# Mutating a minibinder against a sablefish interleukin-15-like protein

The target is interleukin-15-like isoform X1 from Anoplopoma fimbria.

Target sequence: MLRGRLSPASLYLCLVCLLGLPTQPAAKPCRTEDLLTRLNKTIINTTLQDLTSRLYTPTREDFQQKCPRSTLRCLSAEIHVLFEEWKTITVQAPGELRMKSMLEKLQLYFSEKEPMCRKCELLQEKNAEEFLKQLHEIIQMANMICSKDF

Starting binder: QRNPRSAWILWRIKRRLRRFVALREFRRRSPPPDDDDADEDLRETAREIFKMFQQFLNEVGDDPDARQELMDLMFDELDPDDFAYLMRAFAAQL

In silico complex, binder last:
């Protein structure tokens, strides 16, 4: 019995040809479901009501019109502020690092070429609940933009 | 040595000092026709810093190392002109 084995790349190409699939992978859509789920869990957590931090909160226009990457960067930095206060109230904070990692990955779907953007410190301030709700809306908009291309 | 609450208050002060500096820089680039009226955001930020300053001192009491840490933070974040402006704004709270 002859034993020849196709490489994984050769198997892929055979399947692509047989199924009529494109030979170049399309750009991946944004994966935001885990981030949105974590945000929803954080929003309903009763510890949120005990937080007093005022958080720099980008507008929808900051994201849509001029500065999507700078907006996501500011939101990621403000998540750190939120969870630093959270740690002073309770021993177990939500998974901050996972949320920041997903925001950093999401930034990569947007152009590095931005006009001069407002510093994060100049943005309007919102309480933690309002901040997280705005973050959730911006992530939904990011998902729509990335997903439309595919 | 420092308790976690005092460290958190210092961190909040640092964050507000950086906003204060950013607001002053923004105002220098885009001066309004009447500087006294346009500085309300600066005055509000200074009031918040003054309140947090009092909170920190209440938390640490007479601890000289903690008081020095607050002053070191102020000098690290503020140049002399910003420091003088903030001190005048503090005096206006009294």
């Amino acid at each position: 019995m002859l034993r020849g084995r196709l490489s994984p790349a050769s198997l892929y190409l055979c399947l692509v040809c047989l199924l009529g699939l494109p030979t170049q992978p399309a750009a991946k859509p944004c994966r935001t479901e885990d981030l949105l789920t974590r945000l929803n869990k954080t929003i309903i957590n009763t510890t949120l009501q005990d937080l007093t931090s005022r958080l720099y909160t980008p507008t929808r226009e900051d994201f849509q019109q001029k500065c999507p990457r700078s907006t996501l960067r500011c939101l990621s930095a403000e998540i750190h502020v939120l969870f630093e206060e959270w740690k002073t109230i309770t021993v177990q904070a939500p998974g901050e690092l996972r949320m920041k990692s997903m925001l950093e990955k999401l930034q990569l779907y947007f152009s590095e070429k931005e006009p001069m953007c407002r510093k994060c410190e100049l943005l309007q301030e919102k309480n933690a609940e309002e901040f997280l709700k705005q973050l959730h809306e911006i992530i939904q908009m990011a998902n729509m933009i990335c997903s439309k291309d595919f | 040595q420092r308790n976690p609450r005092s460290a958190w208050i210092l961190w909040r002060i640092k964050r507000r000092l950086r906003r204060f500096v950013a607001l002053r820089e923004f105002r220098r680039r885009s001066p309004p026709p009447d500087d006294d009226d346009a500085d309300e955001d600066l005055r509000e930020t200074a009031r918040e810093i003054f309140k947090m300053f009092q909170q920190f001192l209440n938390e640490v009491g007479d601890d000289p190392d903690a008081r020095q840490e607050l002053m070191d933070l102020m000098f690290d974040e503020l140049d002399p002109d910003d420091f003088a402006y903030l001190m005048r704004a503090f005096a206006a709270q009294l």

All structures and binding effects described here were predicted by computer, and none was measured.

1. The first mutant carried Ala22→Asn, in the binder's first helix, where the alanine rested against the target's Leu122. As a result of this mutation, much of the predicted affinity was lost, and the starting design remained the template. The mutant could not be placed on the target with confidence. A larger, polar amide probably fitted poorly against the leucine, and asparagine is also less suited to a helix than alanine.

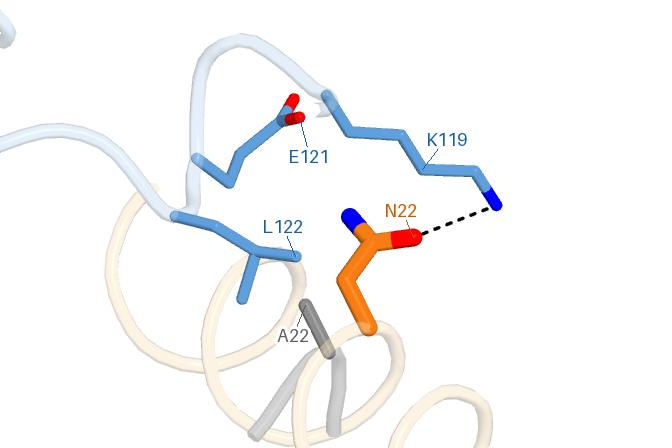
Ala22→Asn near the target's Lys119, Glu121 and Leu122, with the old side chain gray, the new one orange and target residues blue, as in all the close-ups. In every panel, a dashed line is a polar contact in that particular model; some don't hold up in repeat predictions, and the text doesn't count them.

2. Arg16→Tyr and Arg19→Asn changed two first-helix residues that formed salt bridges with the target's Glu125. Arg19 also lay against the target's Tyr56 and hydrogen-bonded to its backbone at Glu121 and Leu123. With these mutations, the modelled association seemed to deteriorate sharply, leaving no reliable pose. Losing positive charge beside an acidic loop may have been costly, though the two effects could not be separated.

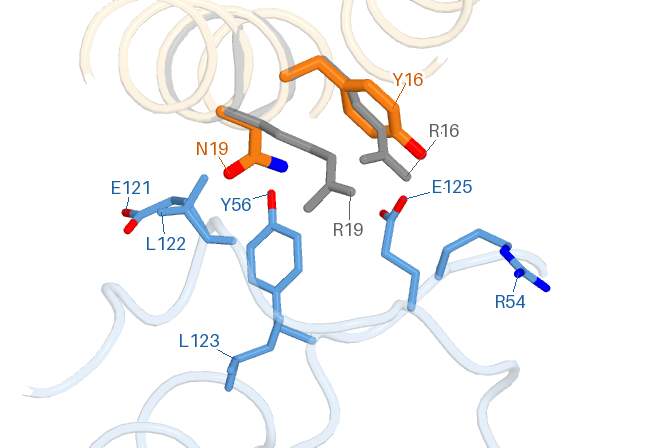
Arg16→Tyr and Arg19→Asn overlaid on the template's pose, near the target's Tyr56, Glu121, Leu123 and Glu125.

3. Glu25→Arg reversed the charge of a binder residue that paired with the target's Lys119. Due to this mutation, the predicted interaction was undermined, and the binder's position became uncertain. The likely reason was that an attraction between opposite charges had turned into a repulsion.

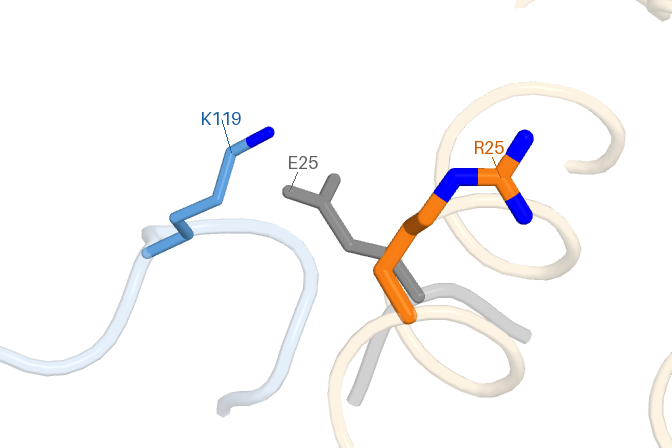
Glu25→Arg with the target's Lys119.

4. Trp11→Met replaced a ring that sat on the target's helical Val81, while Arg16→Met removed a salt bridge to its Glu125. In this double mutant, the computed interaction was weakened, and no convincing complex emerged. Flexible, uncharged methionine may have been a poor substitute at either site, but neither change was tested alone.

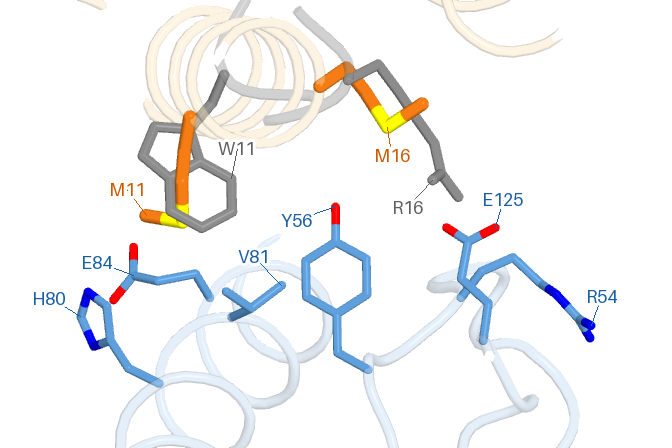
Trp11→Met and Arg16→Met with the target's Val81, Glu84 and Glu125.

5. Next came Trp8→Phe, Arg16→Ala, Leu23→Phe and Gln54→Gly. Trp8 lay across the target's Glu84, Glu85 and Thr88, Arg16 paired with its Glu125, and Leu23 touched its Leu122. Gln54, in the binder's second helix, had no lasting contact. Looking at the four together, the predicted verdict was favorable, and this mutant became the template. Both phenylalanines kept their predecessors' partners, Ala16 and Gly54 stayed clear of the target, and Trp11 now reached Glu84. Better packing by either new ring might explain the gain. The Arg16 salt bridge was evidently dispensable here, which points to Arg19 as the likelier loss in mutant 2.

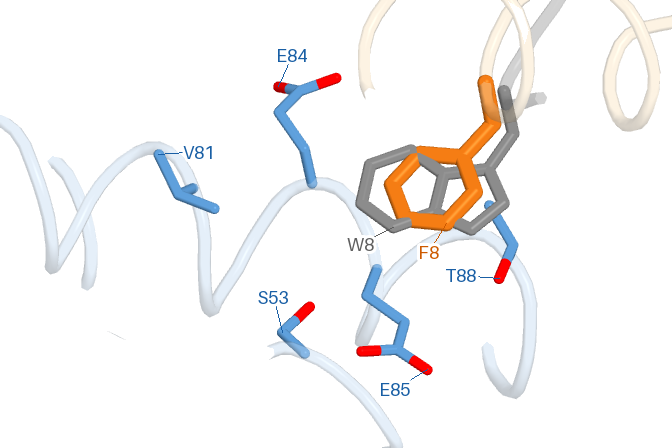
Trp8→Phe beside the target's Glu84, Glu85 and Thr88.

6. This mutant combined Phe8→Asn, Arg12→Val, Arg19→Ile and Phe23→Val along the first helix. Phe8 covered the target's Glu84, Glu85 and Thr88, Arg12 grazed Thr52, Arg19 lay against Tyr56 and the Glu121–Glu125 stretch, and Phe23 rested on Leu122. In this binder, the mutations greatly reduced predicted binding, and no dependable pose was found. Isoleucine cannot make arginine's side-chain hydrogen bonds, and both rings had given way to smaller groups, so several losses may have added up.

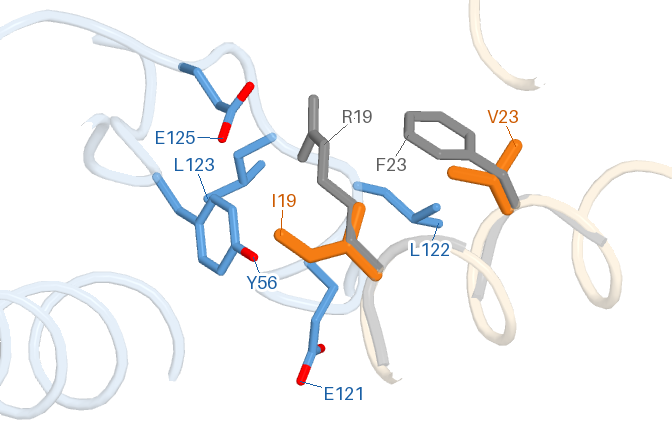
Arg19→Ile and Phe23→Val overlaid on the template's pose, near the target's Tyr56, Glu121, Leu122 and Glu125.

7. Trp11→Leu shrank a side chain that touched the target's Val81 and Glu84, and Val60→Ile enlarged a second-helix residue with no stable target contact. As a result of the pair, predicted affinity was gained, and the mutant became the template. Leu11 kept the same partners and Ile60 stayed off the interface. Elsewhere, the binder's Arg5 met the target's Thr88 and Arg18 met Glu121. The smaller leucine may have let the helix settle differently, though Ile60 could have contributed through the binder's own fold.

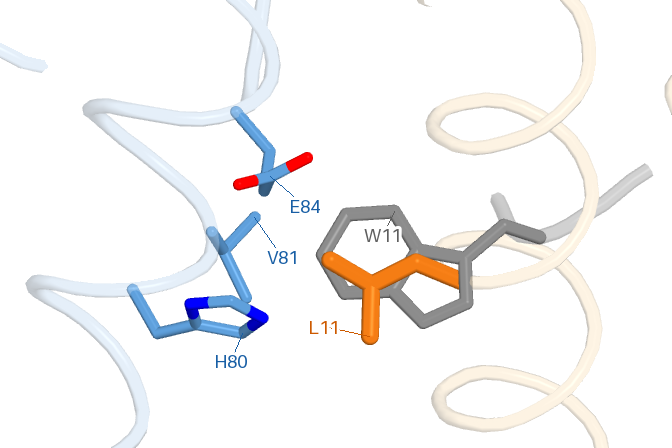
Trp11→Leu beside the target's His80, Val81 and Glu84.

8. Arg2→Met, near the binder's amino terminus, came with Leu17→Phe and Phe26→Tyr in the first helix. Of the old residues, only Phe26 reached the target, brushing Leu122. With these mutations, the modelled association seemed to improve, and all three entered the template. Tyr26 touched Leu122 just as lightly, while Met2 and Phe17 formed no persistent contacts, so the interface offered no clear explanation.

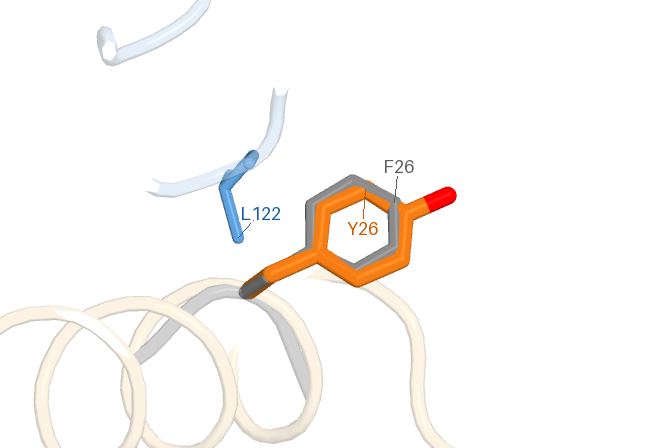
Phe26→Tyr with the target's Leu122.

9. Phe23→Ala removed the binder's ring that leaned on the target's Leu122. Due to this mutation, the predicted interaction was undermined, and Phe23 stayed in the template. The alanine hardly reached Leu122. One helical turn away, the binder's Arg19 also lost its packing against Tyr56 and Glu125 and its hydrogen bond to the Leu123 backbone. A bulky hydrophobic group at position 23 probably both covered the leucine and helped hold Arg19 in place.

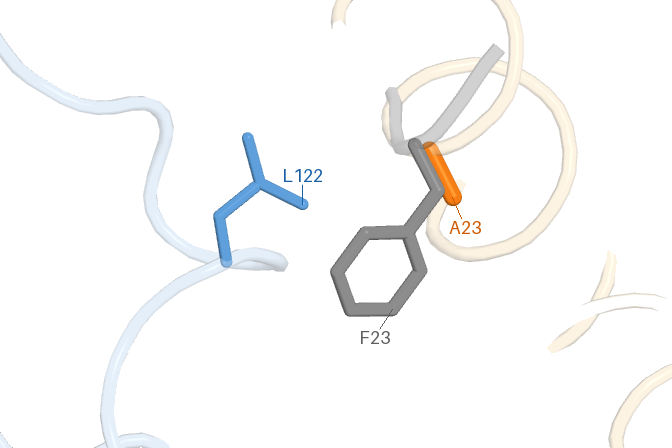
Phe23→Ala with the target's Leu122.

10. Arg15→Trp changed a first-helix residue that formed a salt bridge with the target's Glu78, hydrogen-bonded to the backbone of its Arg54, and lay against its Tyr56 and Val81. In this mutant, the computed interaction was severely weakened, and no trustworthy pose remained. The broad, neutral ring could not pair with Glu78 and may also have been too bulky for a space that suited a slender chain.

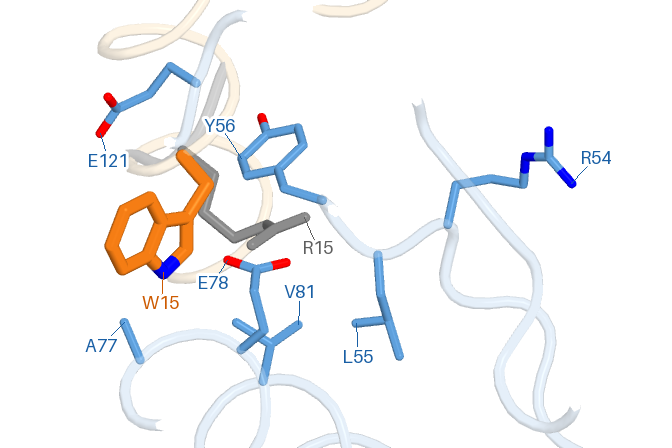
Arg15→Trp overlaid on the template's pose, near the target's Arg54, Tyr56, Glu78 and Val81.

11. Arg5→Lys exchanged one positive side chain for another near the start of the first helix, where the arginine only skimmed the target's Thr88. Looking at this mutation, the predicted verdict was neutral, and the template kept its arginine. Lys5 packed against Thr88 more definitely, but a contact at the edge of the interface apparently counted for little.

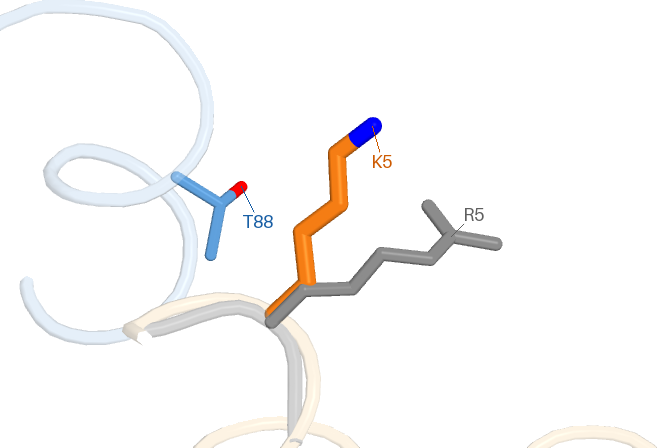
Arg5→Lys with the target's Thr88.

12. Arg15→Lys returned to the binder residue that touched the target's Arg54 backbone, Tyr56, Glu78 and Val81. In this binder, the mutation did not appreciably alter predicted binding, and it was not carried forward. Lysine preserved the Glu78 salt bridge and the packing on Tyr56 and Val81, with a backbone hydrogen bond to Tyr56 in place of the bond to Arg54. Taken with the tryptophan result, this suggested that the site needed a long, positive side chain, and that either basic residue would serve.

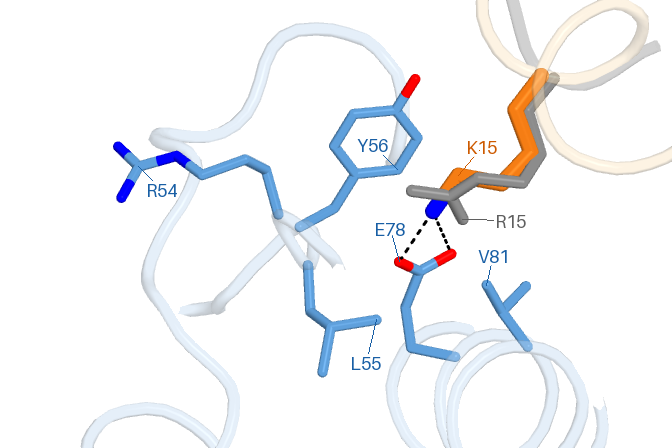
Arg15→Lys among the target's Arg54, Tyr56, Glu78 and Val81.

13. Phe8→Val, Leu11→Val, Arg18→Pro and Arg19→Asn came together. Phe8 and Leu11 sat on the target helix that runs through Val81 and Thr88, and Arg18 touched the target's Glu121. Arg19 lay against Tyr56, bonded to the Glu121 and Leu123 backbone, and paired with Glu125. As a result of these mutations, predicted affinity fell steeply, and the complex could not be modelled reliably. Proline may have disrupted the binding helix, and asparagine was probably too short to replace Arg19, but no single cause could be isolated.

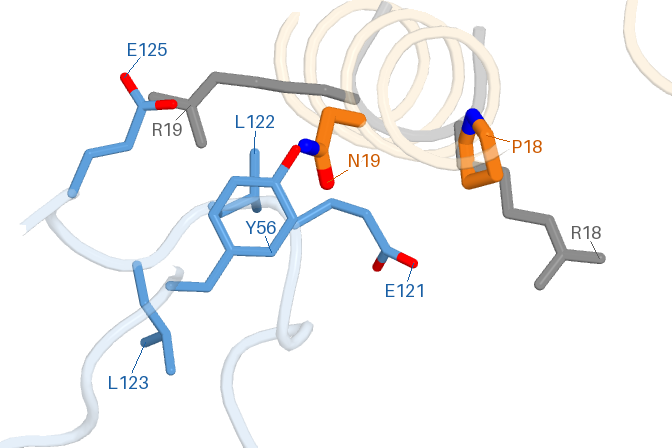
Arg18→Pro and Arg19→Asn overlaid on the template's pose, near the target's Tyr56, Glu121, Leu123 and Glu125.

14. Leu11→Phe put a ring where the binder's leucine touched the target's Val81 and Glu84. With this mutation, the modelled association seemed to hold, and the template was left as it was. Phe11 kept only the Val81 contact. The binder's Tyr26 settled onto Leu122, while Arg18 left Glu121 and Arg19 lost its salt bridge to Glu125. These small shifts may have roughly cancelled out.

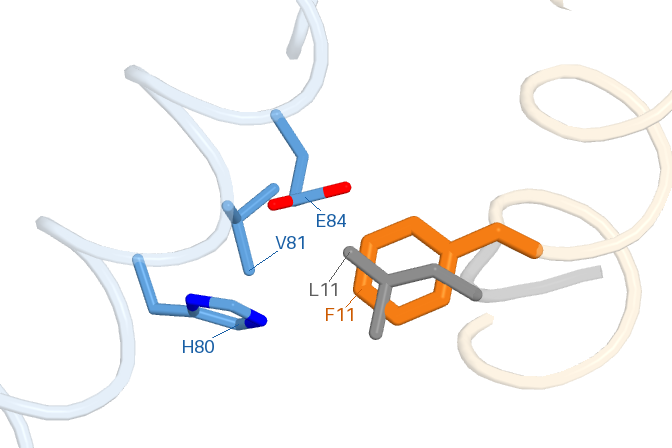
Leu11→Phe beside the target's His80, Val81 and Glu84.

15. Phe8→Ile swapped the binder's ring over the target's Glu84, Glu85 and Thr88 for a branched aliphatic group. Due to this mutation, the predicted interaction was reinforced, and the mutant became the template. Ile8 packed on Glu85 and Thr88, and the binder's Arg12 gained a hydrogen bond to Thr52 and a salt bridge to Glu85. Meanwhile, Leu11 lost touch with Val81 and Glu84, and Arg19 lost its Glu125 salt bridge. The more compact isoleucine may have made room for Arg12, whose new polar contacts could have outweighed those losses.

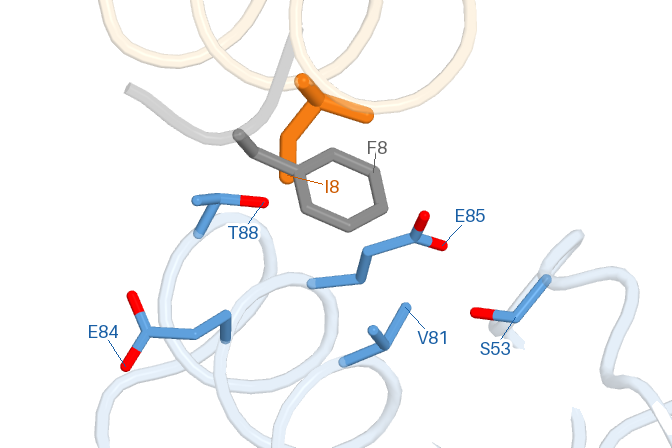
Phe8→Ile beside the target's Glu84, Glu85 and Thr88.

16. Arg5→Lys, Ala46→Val and Asp76→Arg fell in the binder's first, second and third helices, respectively, and none of the old residues was in regular contact with the target. In this triple mutant, the computed interaction was preserved at about the same level, and the template was unchanged. The new side chains also stayed off the target, which probably explains why even a charge reversal mattered so little.

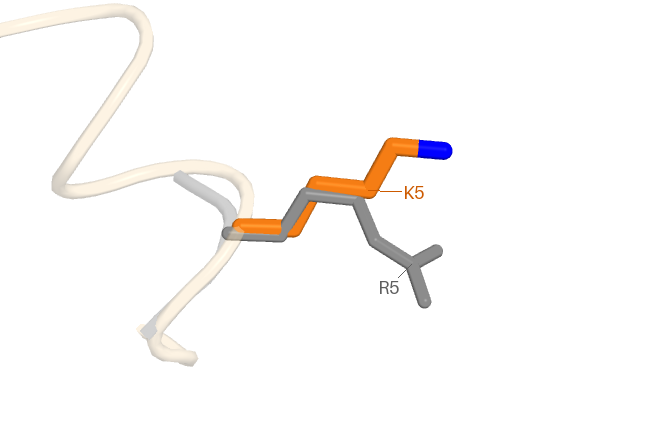
Arg5→Lys, with no target residue near enough to be drawn.

The best design overall was mutant 15, which had a confidently modelled interface and was predicted to bind far better than the starting binder. It carried Arg2→Met, Trp8→Ile, Trp11→Leu, Arg16→Ala, Leu17→Phe, Leu23→Phe, Phe26→Tyr, Gln54→Gly and Val60→Ile.

Final binder: QMNPRSAIILLRIKRAFRRFVAFREYRRRSPPPDDDDADEDLRETAREIFKMFGQFLNEIGDDPDARQELMDLMFDELDPDDFAYLMRAFAAQL

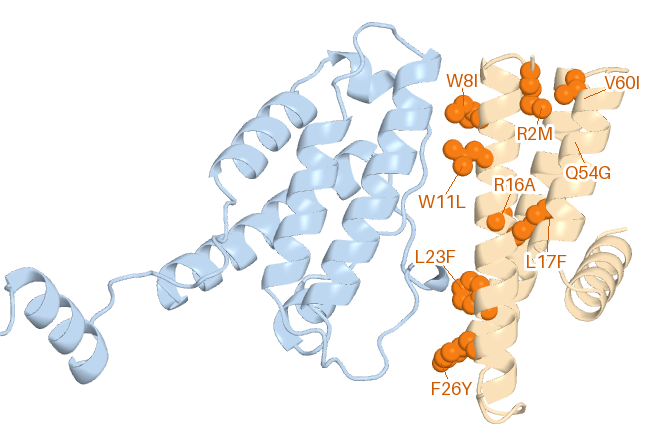
The whole final complex, with the target pale blue, the binder pale orange and the side chains that differ from the start as orange spheres.

The predictions favor a binder that presents one helix face to this target, with positive charges in the middle and hydrophobic groups toward both ends. Position 15 calls for arginine or lysine to reach the target's Glu78 while lying along Tyr56 and Val81. Arginine at 12 links the target's Thr52 and Glu85. Arginine at 19 hydrogen-bonds to the target backbone at Glu121 and Leu123, and every mutant lacking it was predicted to be far worse, although each had other changes too.

At one end, the models prefer isoleucine to phenylalanine at position 8, next to Pro4, both packing on the target's Thr88. Position 11 accepts leucine or phenylalanine. At the other end, the target's Leu122 is best covered by a small Ala22 and a bulky hydrophobic residue such as Phe23, with Tyr26 alongside.

The predictions argue against tryptophan at 15, asparagine at 22, alanine at 23 and a positive charge at 25, near the target's Lys119. On chemical grounds, proline in the middle of the binding helix is also best avoided.